# Reading a minibinder's interface with a DUF4440 protein

The target is a DUF4440 domain-containing protein from Gemmobacter, and the sequence shown may be just one domain of it. The site spans strands bearing valines and arginines, a neighboring helix, and an arginine-rich loop near the N terminus.

Target sequence: MRRQAGSCLRTAAHRLRRPCPRPRRRGTSGGMNADSYTRAFATAFSTQDADSLVRLLSDDAEVVTATGQHCDGREAARLAFMAEFEGTFRSARLVSGRAKLRPVGPGAALLSQRYVLAGATGPDGTDLPRCALLLSACIIMRPDGWQALTCHITALT

The binder has 67 residues, with two helices flanking three strands.

Starting binder: DELEERAEEIIEVLEAVFGKEFIAELDDNGGLYVYVEKDDSSDYYIYFFQLDDDIDDIIFAIELELQ

Here is the predicted structure of the unmutated complex.
């Protein structure tokens, strides 16, 4: 769509200016920070990569998937995600929205991440409309990065 | 370059759709941080998009936060 947006055309390059620096994550270590966690989740989901997705979970994680599958443990979650990626989420993508991270202790935090789910399909293969999802997780730092003890994905209406 | 050109295209569309200026920052990995002012100009909502995200999905994500 072409808008009369003379200022937009004139100033597009100016919009790439560095705003006043926001503090980067604090205490960066060899593991993922919160921004990296939610990005890794979206990437794994959007490439239908169940193996990468479940590496973001602890072995004993409790997961509720976007289709409402209640999974006890990483392996149950792997199977549920695989089934979703073979069906309704075969071509689905997540686009990141607002995130909130609340530290609850050293190496532990509560994460709320909004995503836009696009590209989901119904049982007959027809495209479903975009919708919002909320990922709610309790993440803990492990030697190999942040992992979720709980990960609940809920459609928002 | 190609990444900057795509980023500029996204920002032009967002400004046209929402009728306001957006400040953005290209990420080293081809992502795009977009800063949207909260109710007052002292804080921002921060979004992180991939440059290959569909523009309509980006618009939808921002619409959810501005409502």
């Amino acid at each position: 769509m072409r808008r009369q947006a003379g200022s937009c055309l004139r100033t597009a390059a100016h919009r790439l200016r560095r705003p006043c620096p926001r503090p980067r994550r604090r205490g960066t270590s060899g593991g993922m920070n919160a921004d990296s966690y939610t990005r890794a989740f979206a990437t794994a989901f959007s490439t239908q990569d169940a193996d990468s997705l479940v590496r973001l979970l602890s072995d004993d994680a409790e997961v509720v998937t976007a289709t409402g599958q209640h999974c006890d443990g990483r392996e149950a979650a792997r199977l549920a995600f695989m089934a979703e990626f073979e069906g309704t989420f075969r071509s689905a993508r997540l686009v990141s929205g607002r995130a909130k991270l609340r530290p609850v202790g050293p190496g532990a935090a509560l994460l709320s991440q909004r995503y836009v789910l696009a590209g989901a399909t119904g049982p007959d293969g027809t495209d479903l409309p975009r919708c919002a999802l909320l990922l709610s997780a309790c993440i803990i730092m492990r030697p190999d990065g942040w992992q979720a003890l709980t990960c609940h994905i809920t459609a928002l209406t | 370059d190609e990444l900057e050109e795509r980023a500029e295209e996204i920002i032009e569309v967002l400004e046209a759709v929402f009728g306001k200026e957006f400040i953005a920052e290209l990420d080293d990995n081809g992502g795009l941080y977009v800063y949207v002012e909260k109710d007052d100009s002292s804080d921002y909502y921060i979004y992180f998009f991939q440059l290959d995200d569909d523009i309509d999905d980006i618009i939808f994500a921002i619409e959810l936060e501005l409502q």

All structures and binding changes here come from computed predictions, not laboratory measurements. Each variant is built on and compared with the incumbent, the best design so far, which stays in place unless the variant ranks better. Mutations are always in the binder, and target residues are identified as such.

## The binder's first strand and second helix

Leu26, in the first strand, has no steady contact with the target. What does Leu26Trp do?

Prediction: The variant ranks about level with the incumbent. It yields no reliable bound structure, so what the tryptophan touches is unknown.

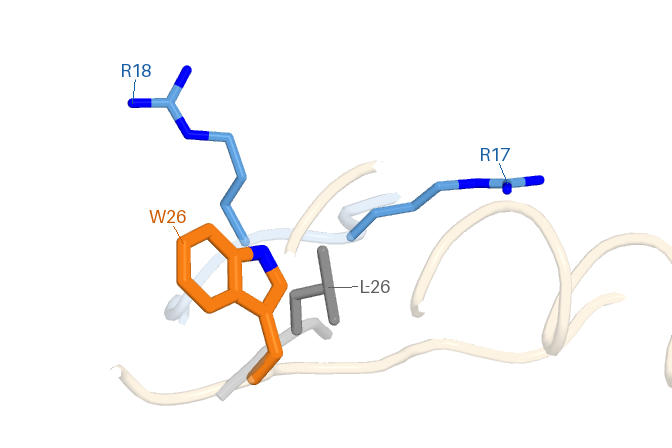
Leu26Trp is shown near target Arg17 and Arg18, with the old side chain gray, the new one orange and target residues blue. Each close-up shows one of several predicted models, with close polar atoms joined by dashes; the description keeps to bonds found in a majority of the models.

Phe60, in the second helix, rests against target Val116, Arg130 and Cys131. How does Phe60Thr fare?

Prediction: It ranks worse, and its placement on the target is uncertain. A small, polar threonine probably cannot cover the surface that the aromatic ring does.

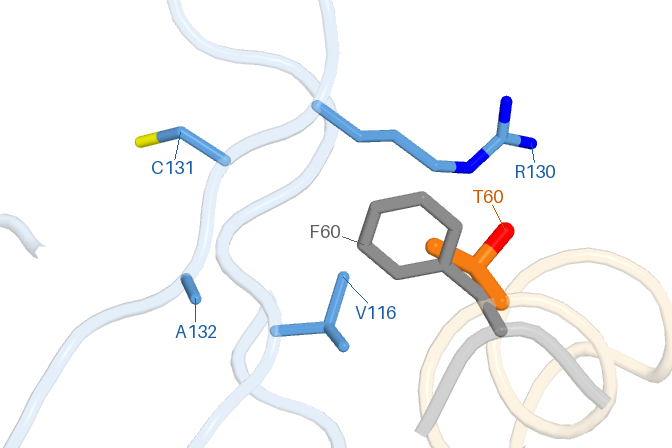
Phe60Thr is shown with target Val116, Arg130, Cys131 and Ala132.

Ile23, in the first strand, only grazes target Arg15 and Arg17. What follows from Ile23Tyr?

Prediction: The ranking is essentially unchanged. Tyrosine lies against target Arg15, and as the binder moves, its Tyr33 trades a hydrogen bond with target Arg39 for one with target Asp35. These rearrangements bring no evident net benefit.

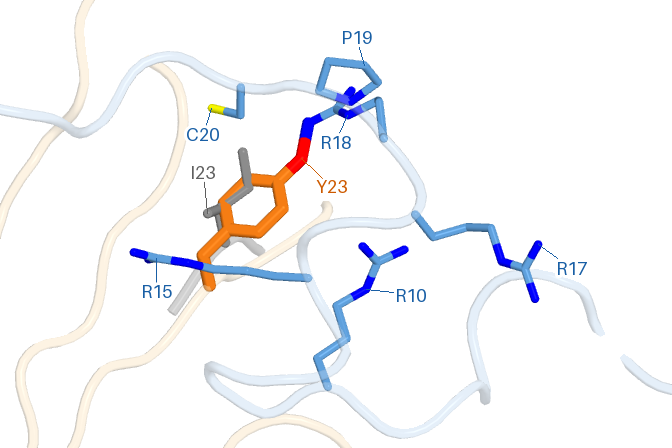
Ile23Tyr is shown with target Arg15, Arg17 and nearby loop residues.

## The third strand and the flanking helices

In the third strand, Ile46 contacts target Arg22 and Phe48 contacts target Arg39. How does Ile46Thr + Phe48Leu compare?

Prediction: The pair is superior by the score and becomes the incumbent. Thr46 lightly brushes target Pro23, Gly97 and Arg98, while Leu48 keeps the Arg39 contact. Smaller side chains may let the strand settle differently, but neither mutation can be credited alone.

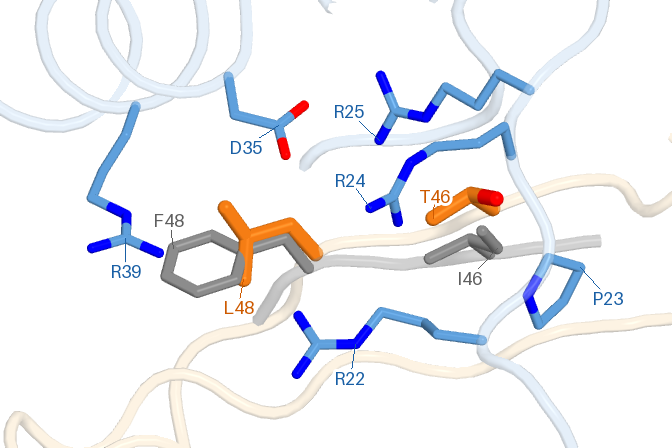
Ile46Thr + Phe48Leu is shown with target Arg22, Pro23, Asp35 and Arg39.

Phe60 still sits against target Val116, Arg130 and Cys131. What about Phe60Glu?

Prediction: This variant ranks worse, with no dependable binding arrangement. Although glutamate could pair with an arginine, that apparently does not replace a broad nonpolar ring.

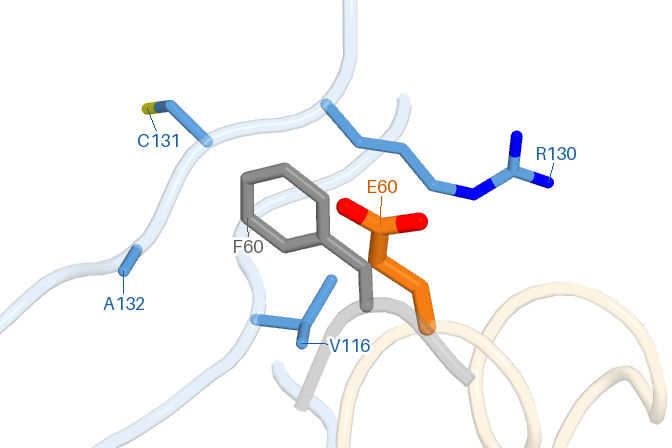
Phe60Glu is shown with target Val116, Arg130, Cys131 and Ala132.

Glu15, in the first helix, makes no lasting target contact in this incumbent. Where does Glu15Asp land?

Prediction: It roughly ties. The binder repositions, but the shorter acid also lacks a steady partner.

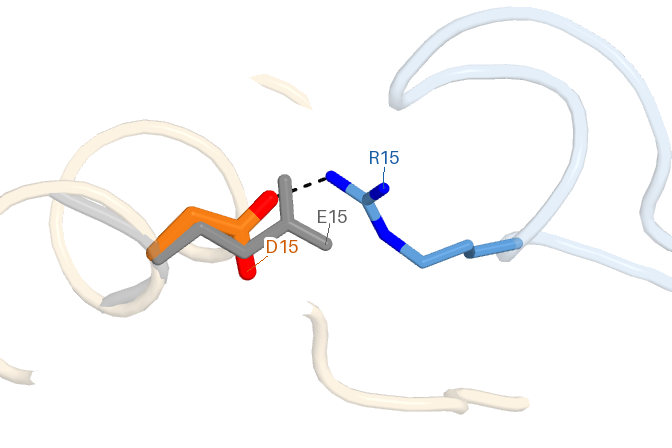
Glu15Asp is shown with target Arg15, with the old binder overlaid on the new pose.

Asp57, in the second helix, forms salt bridges with target Arg93 and Arg130 and touches target Val95. What is the effect of Asp57Ile?

Prediction: The variant is inferior by the score, and no trustworthy complex emerges. Isoleucine might suit the valine, but it likely leaves the arginines without a compensating charge.

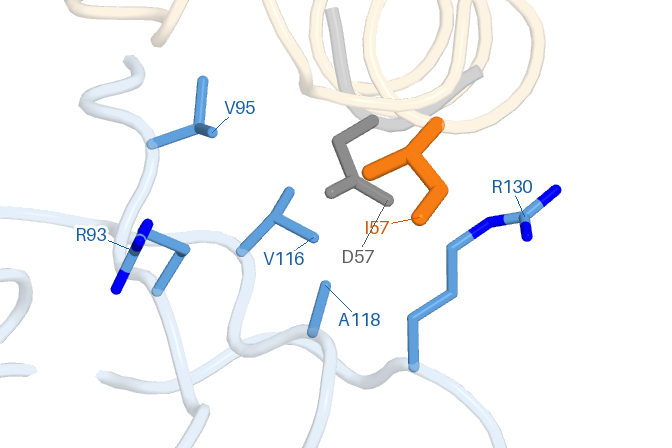
Asp57Ile is shown with target Arg93, Val95, Val116 and Arg130.

Next door, Asp56 just reaches target Arg130. How does Asp56Glu rank?

Prediction: There is no appreciable change. The longer acid forms a salt bridge with target Arg130 as the binder adjusts. That arginine already pairs with the binder's Asp57 in the incumbent, so another partner may add little.

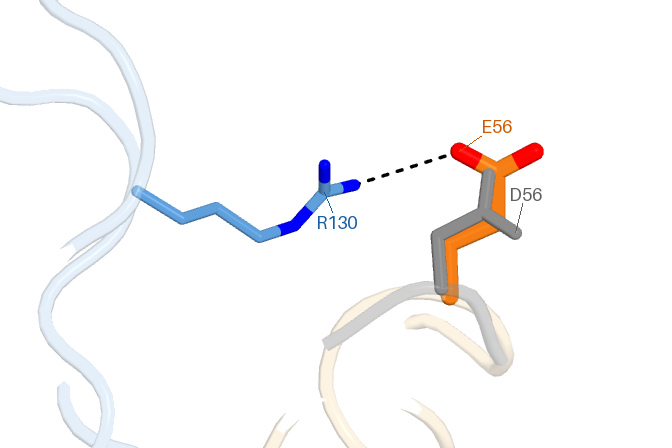
Asp56Glu is shown with target Arg130.

Glu5, in the first helix, has no regular target partner. What happens with Glu5Tyr?

Prediction: The two designs rank alike. Tyrosine finds no partner either. In the altered pose, the binder's Ala7 meets target Leu16 and its Glu15 pairs with target Arg15, without lifting the ranking.

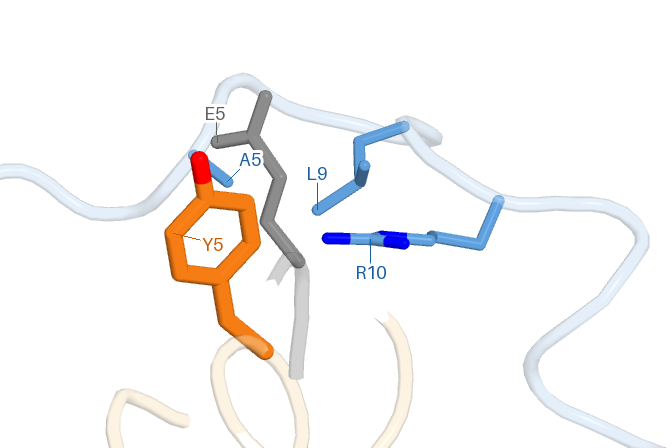
Glu5Tyr is shown with target Ala5, Leu9 and Arg10.

Asp57 bridges target Arg93 and Arg130 beside target Val95. How does Asp57Trp fare?

Prediction: It ranks far worse, and the bound structure is uncertain. Like isoleucine, tryptophan removes the negative charge, and its bulk may also crowd the site.

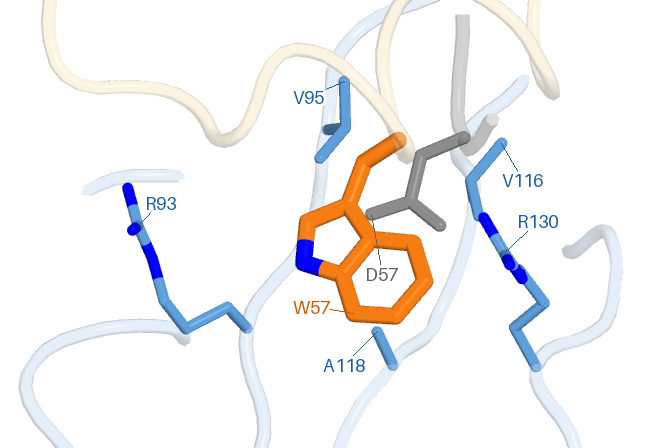
Asp57Trp is shown with target Arg93, Val95, Val116 and Arg130.

Glu25, in the first strand, makes glancing contact with target Leu16. What does Glu25Thr do?

Prediction: The ranking holds about steady. With the binder repositioned, threonine skims target Ser7 instead, exchanging one marginal contact for another.

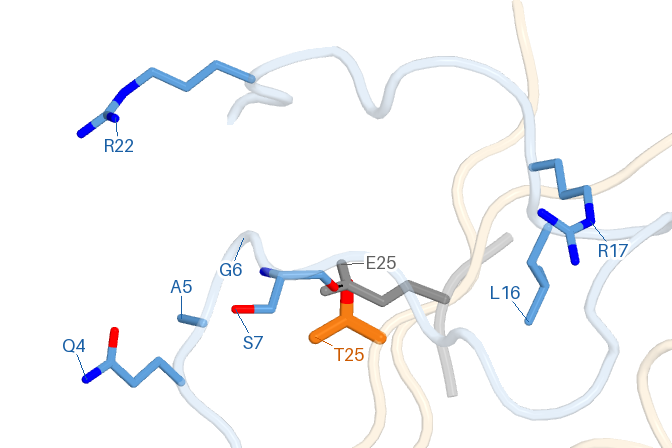
Glu25Thr is shown with target Ser7, Leu16, Arg17 and Arg22.

## A binder loop, the second strand and the helices

Asn29, in a loop, has no stable target contact, and Tyr35, in the second strand, grazes target Arg22. How does Asn29Glu + Tyr35Gln compare?

Prediction: The combination ranks better and is carried forward. Glu29 forms a salt bridge with target Arg39, and Gln35 brushes target Arg17. The binder also resettles, bringing its Glu25 and Tyr33 to target Arg26 and hydrogen-bonding its Tyr45 to target Arg98. The added charge pairing is a plausible contributor, though neither mutation is tested alone.

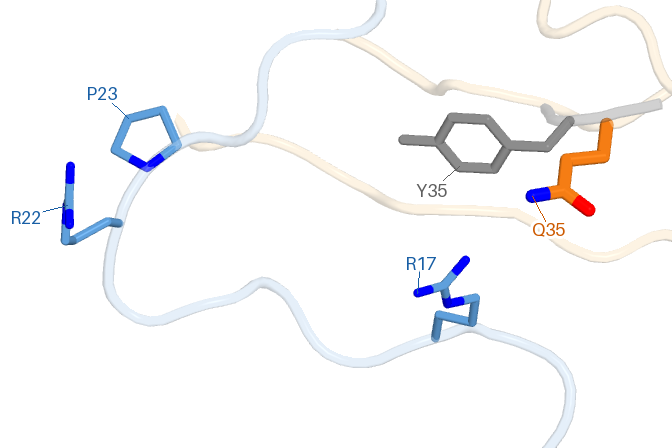
Tyr35Gln is shown with target Arg17, Arg22 and Pro23.

Phe60 now lies against target Val116 and Arg130. What follows from Phe60Val?

Prediction: By the score, valine is inferior. It touches the same residues, but the binder moves, and its Tyr33 and Tyr45 lose hydrogen bonds to target Arg39 and Arg98, respectively. Together with threonine and glutamate, this suggests that the position needs size as well as nonpolar character.

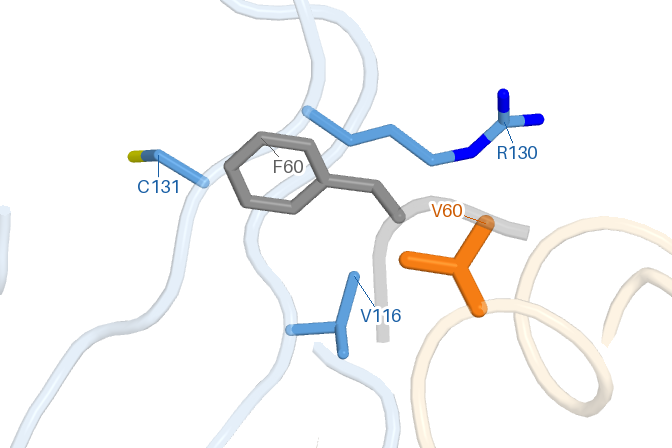
Phe60Val is shown with target Val116, Arg130 and Cys131.

Glu8, in the first helix, has no consistent target contact. Where does Glu8Asp land?

Prediction: It ranks about the same. Aspartate only skims target Cys20 in a changed pose, apparently too little to matter.

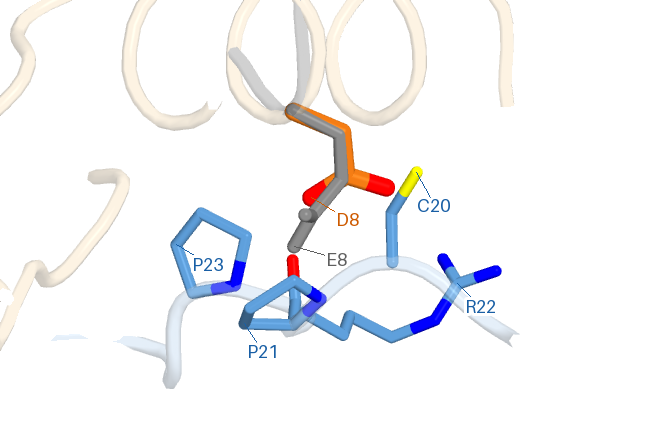
Glu8Asp is shown with target Cys20, Pro21, Arg22 and Pro23, with the old binder overlaid on the new pose.

One turn along, Glu12 also lacks a steady partner. What about Glu12Asp?

Prediction: This variant ranks better and takes over as incumbent. Asp12 has no steady contact either. As the binder shifts, its Leu48 gains contact with target Asp35, while the links from its Glu25 to target Arg26 and its Tyr33 to target Arg39 disappear. The contacts do not explain the improvement.

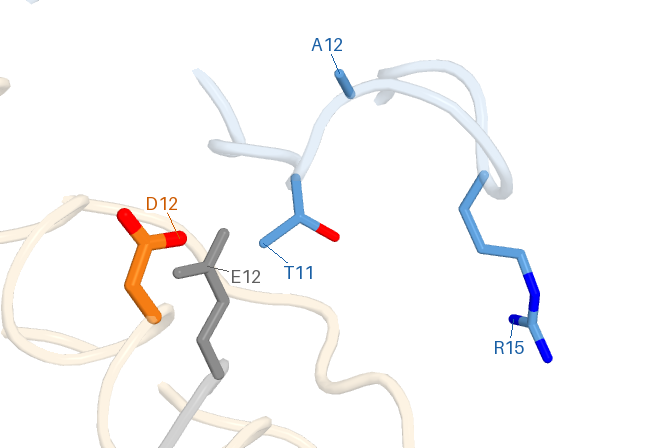
Glu12Asp is shown with target Thr11, Ala12 and Arg15.

Ile11, in the same helix, does not hold a target contact here. How does Ile11Leu rank?

Prediction: It is on a par with the incumbent. Leucine nestles against target Arg15 and Leu16, and the repositioned binder gains contacts with target Arg18. Its Glu65, however, loses a salt bridge with target Arg114, so gains and losses may cancel.

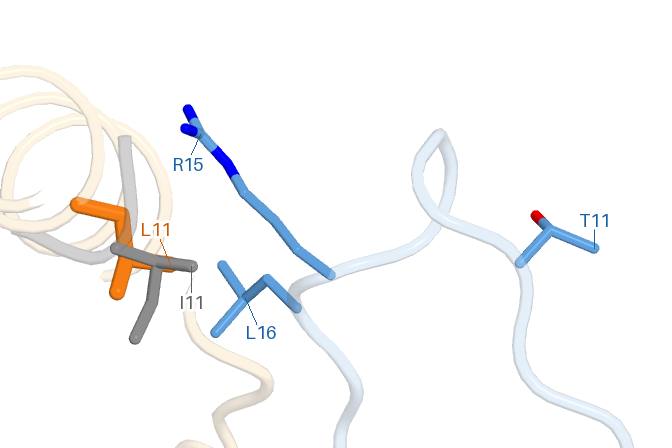
Ile11Leu is shown with target Thr11, Arg15 and Leu16.

## Around target Arg39 and Arg98

In the third strand, Tyr45 lies against and hydrogen-bonds to target Arg98, while Leu48 touches target Arg26, Asp35 and Arg39. What does Tyr45Trp + Leu48Ile do?

Prediction: The pair ranks worse. Trp45 stays against Arg98 without the hydrogen bond, and Ile48 keeps Asp35 and Arg39 but loses Arg26. Losing tyrosine's hydroxyl, changing leucine's branching, or both could be responsible.

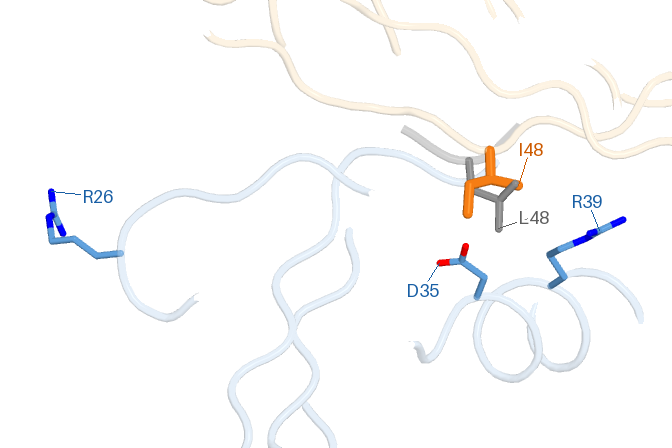
Leu48Ile is shown with target Arg26, Asp35 and Arg39.

Gln50, further along that strand, makes faint contact with target Arg39. How does Gln50Glu fare?

Prediction: Superior by the score, it becomes the incumbent. Glutamate forms a salt bridge with target Arg39, although the binder moves and its Tyr33 loses a hydrogen bond to target Asp35. The two side chains are similar in shape, so charge is the likely reason.

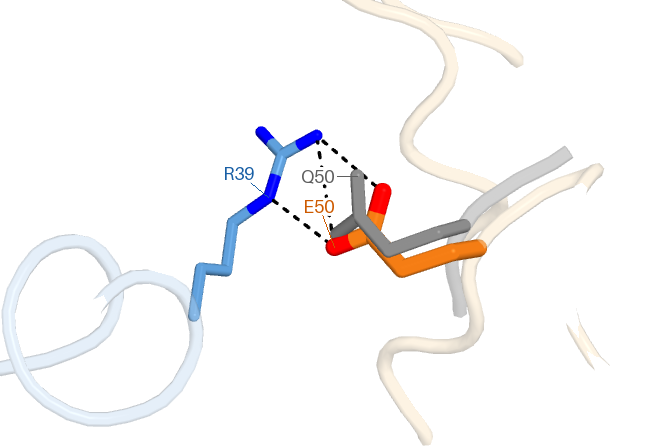
Gln50Glu is shown with target Arg39.

Glu65, in the second helix, forms a salt bridge with target Arg114. What is the effect of Glu65Asp?

Prediction: It ranks better and is kept. Aspartate retains that bridge and also contacts and pairs with target Arg98. In the new pose, the binder's Ala7 leaves target Leu16, and its Ala24 loses a backbone hydrogen bond to target Arg15. The shorter acid may sit more favorably between Arg98 and Arg114.

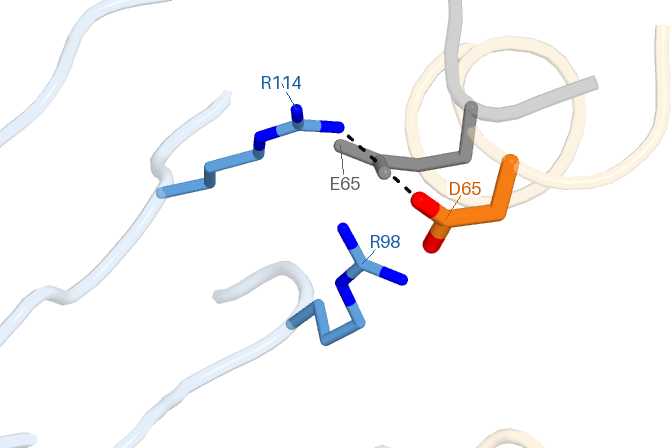
Glu65Asp is shown with target Arg98 and Arg114.

## The whole interface

The best design overall carries Glu12Asp + Asn29Glu + Tyr35Gln + Ile46Thr + Phe48Leu + Gln50Glu + Glu65Asp. It ranks far better than the start, and its interface is predicted with confidence.

Final binder: DELEERAEEIIDVLEAVFGKEFIAELDDEGGLYVQVEKDDSSDYYTYLFELDDDIDDIIFAIELDLQ

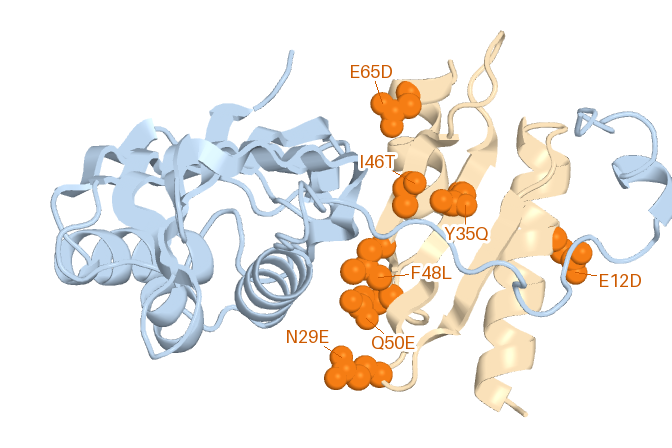
The final complex is shown with the target pale blue, the binder pale orange, and side chains that differ from the start as orange spheres.

The predictions favor a binder that surrounds a nonpolar patch with well-placed acids. At that patch, the binder's Phe60 covers target Val116, Arg130 and Cys131, while its Phe49 meets target Val95. Among the acids, Asp57 pairs with target Arg93 and Arg130, Asp65 with target Arg98 and Arg114, and Asp27, Glu29 and Glu50 with target Arg39.

On the third strand, the favored design has tyrosine at 45 against target Arg98, with threonine at 46 and leucine at 48 by target Arg26, although these positions are varied only in pairs. The binder's Glu4, Asp12, Glu15 and Glu25 pair with arginines in the target's N-terminal loop, but contacts there come and go, and most mutations facing it leave the ranking unchanged.

The predictions argue against small or charged replacements for Phe60, nonpolar replacements for Asp57, and Tyr45Trp + Leu48Ile together. They also caution against assuming that every new salt bridge helps: an acid's position appears to matter as much as its charge.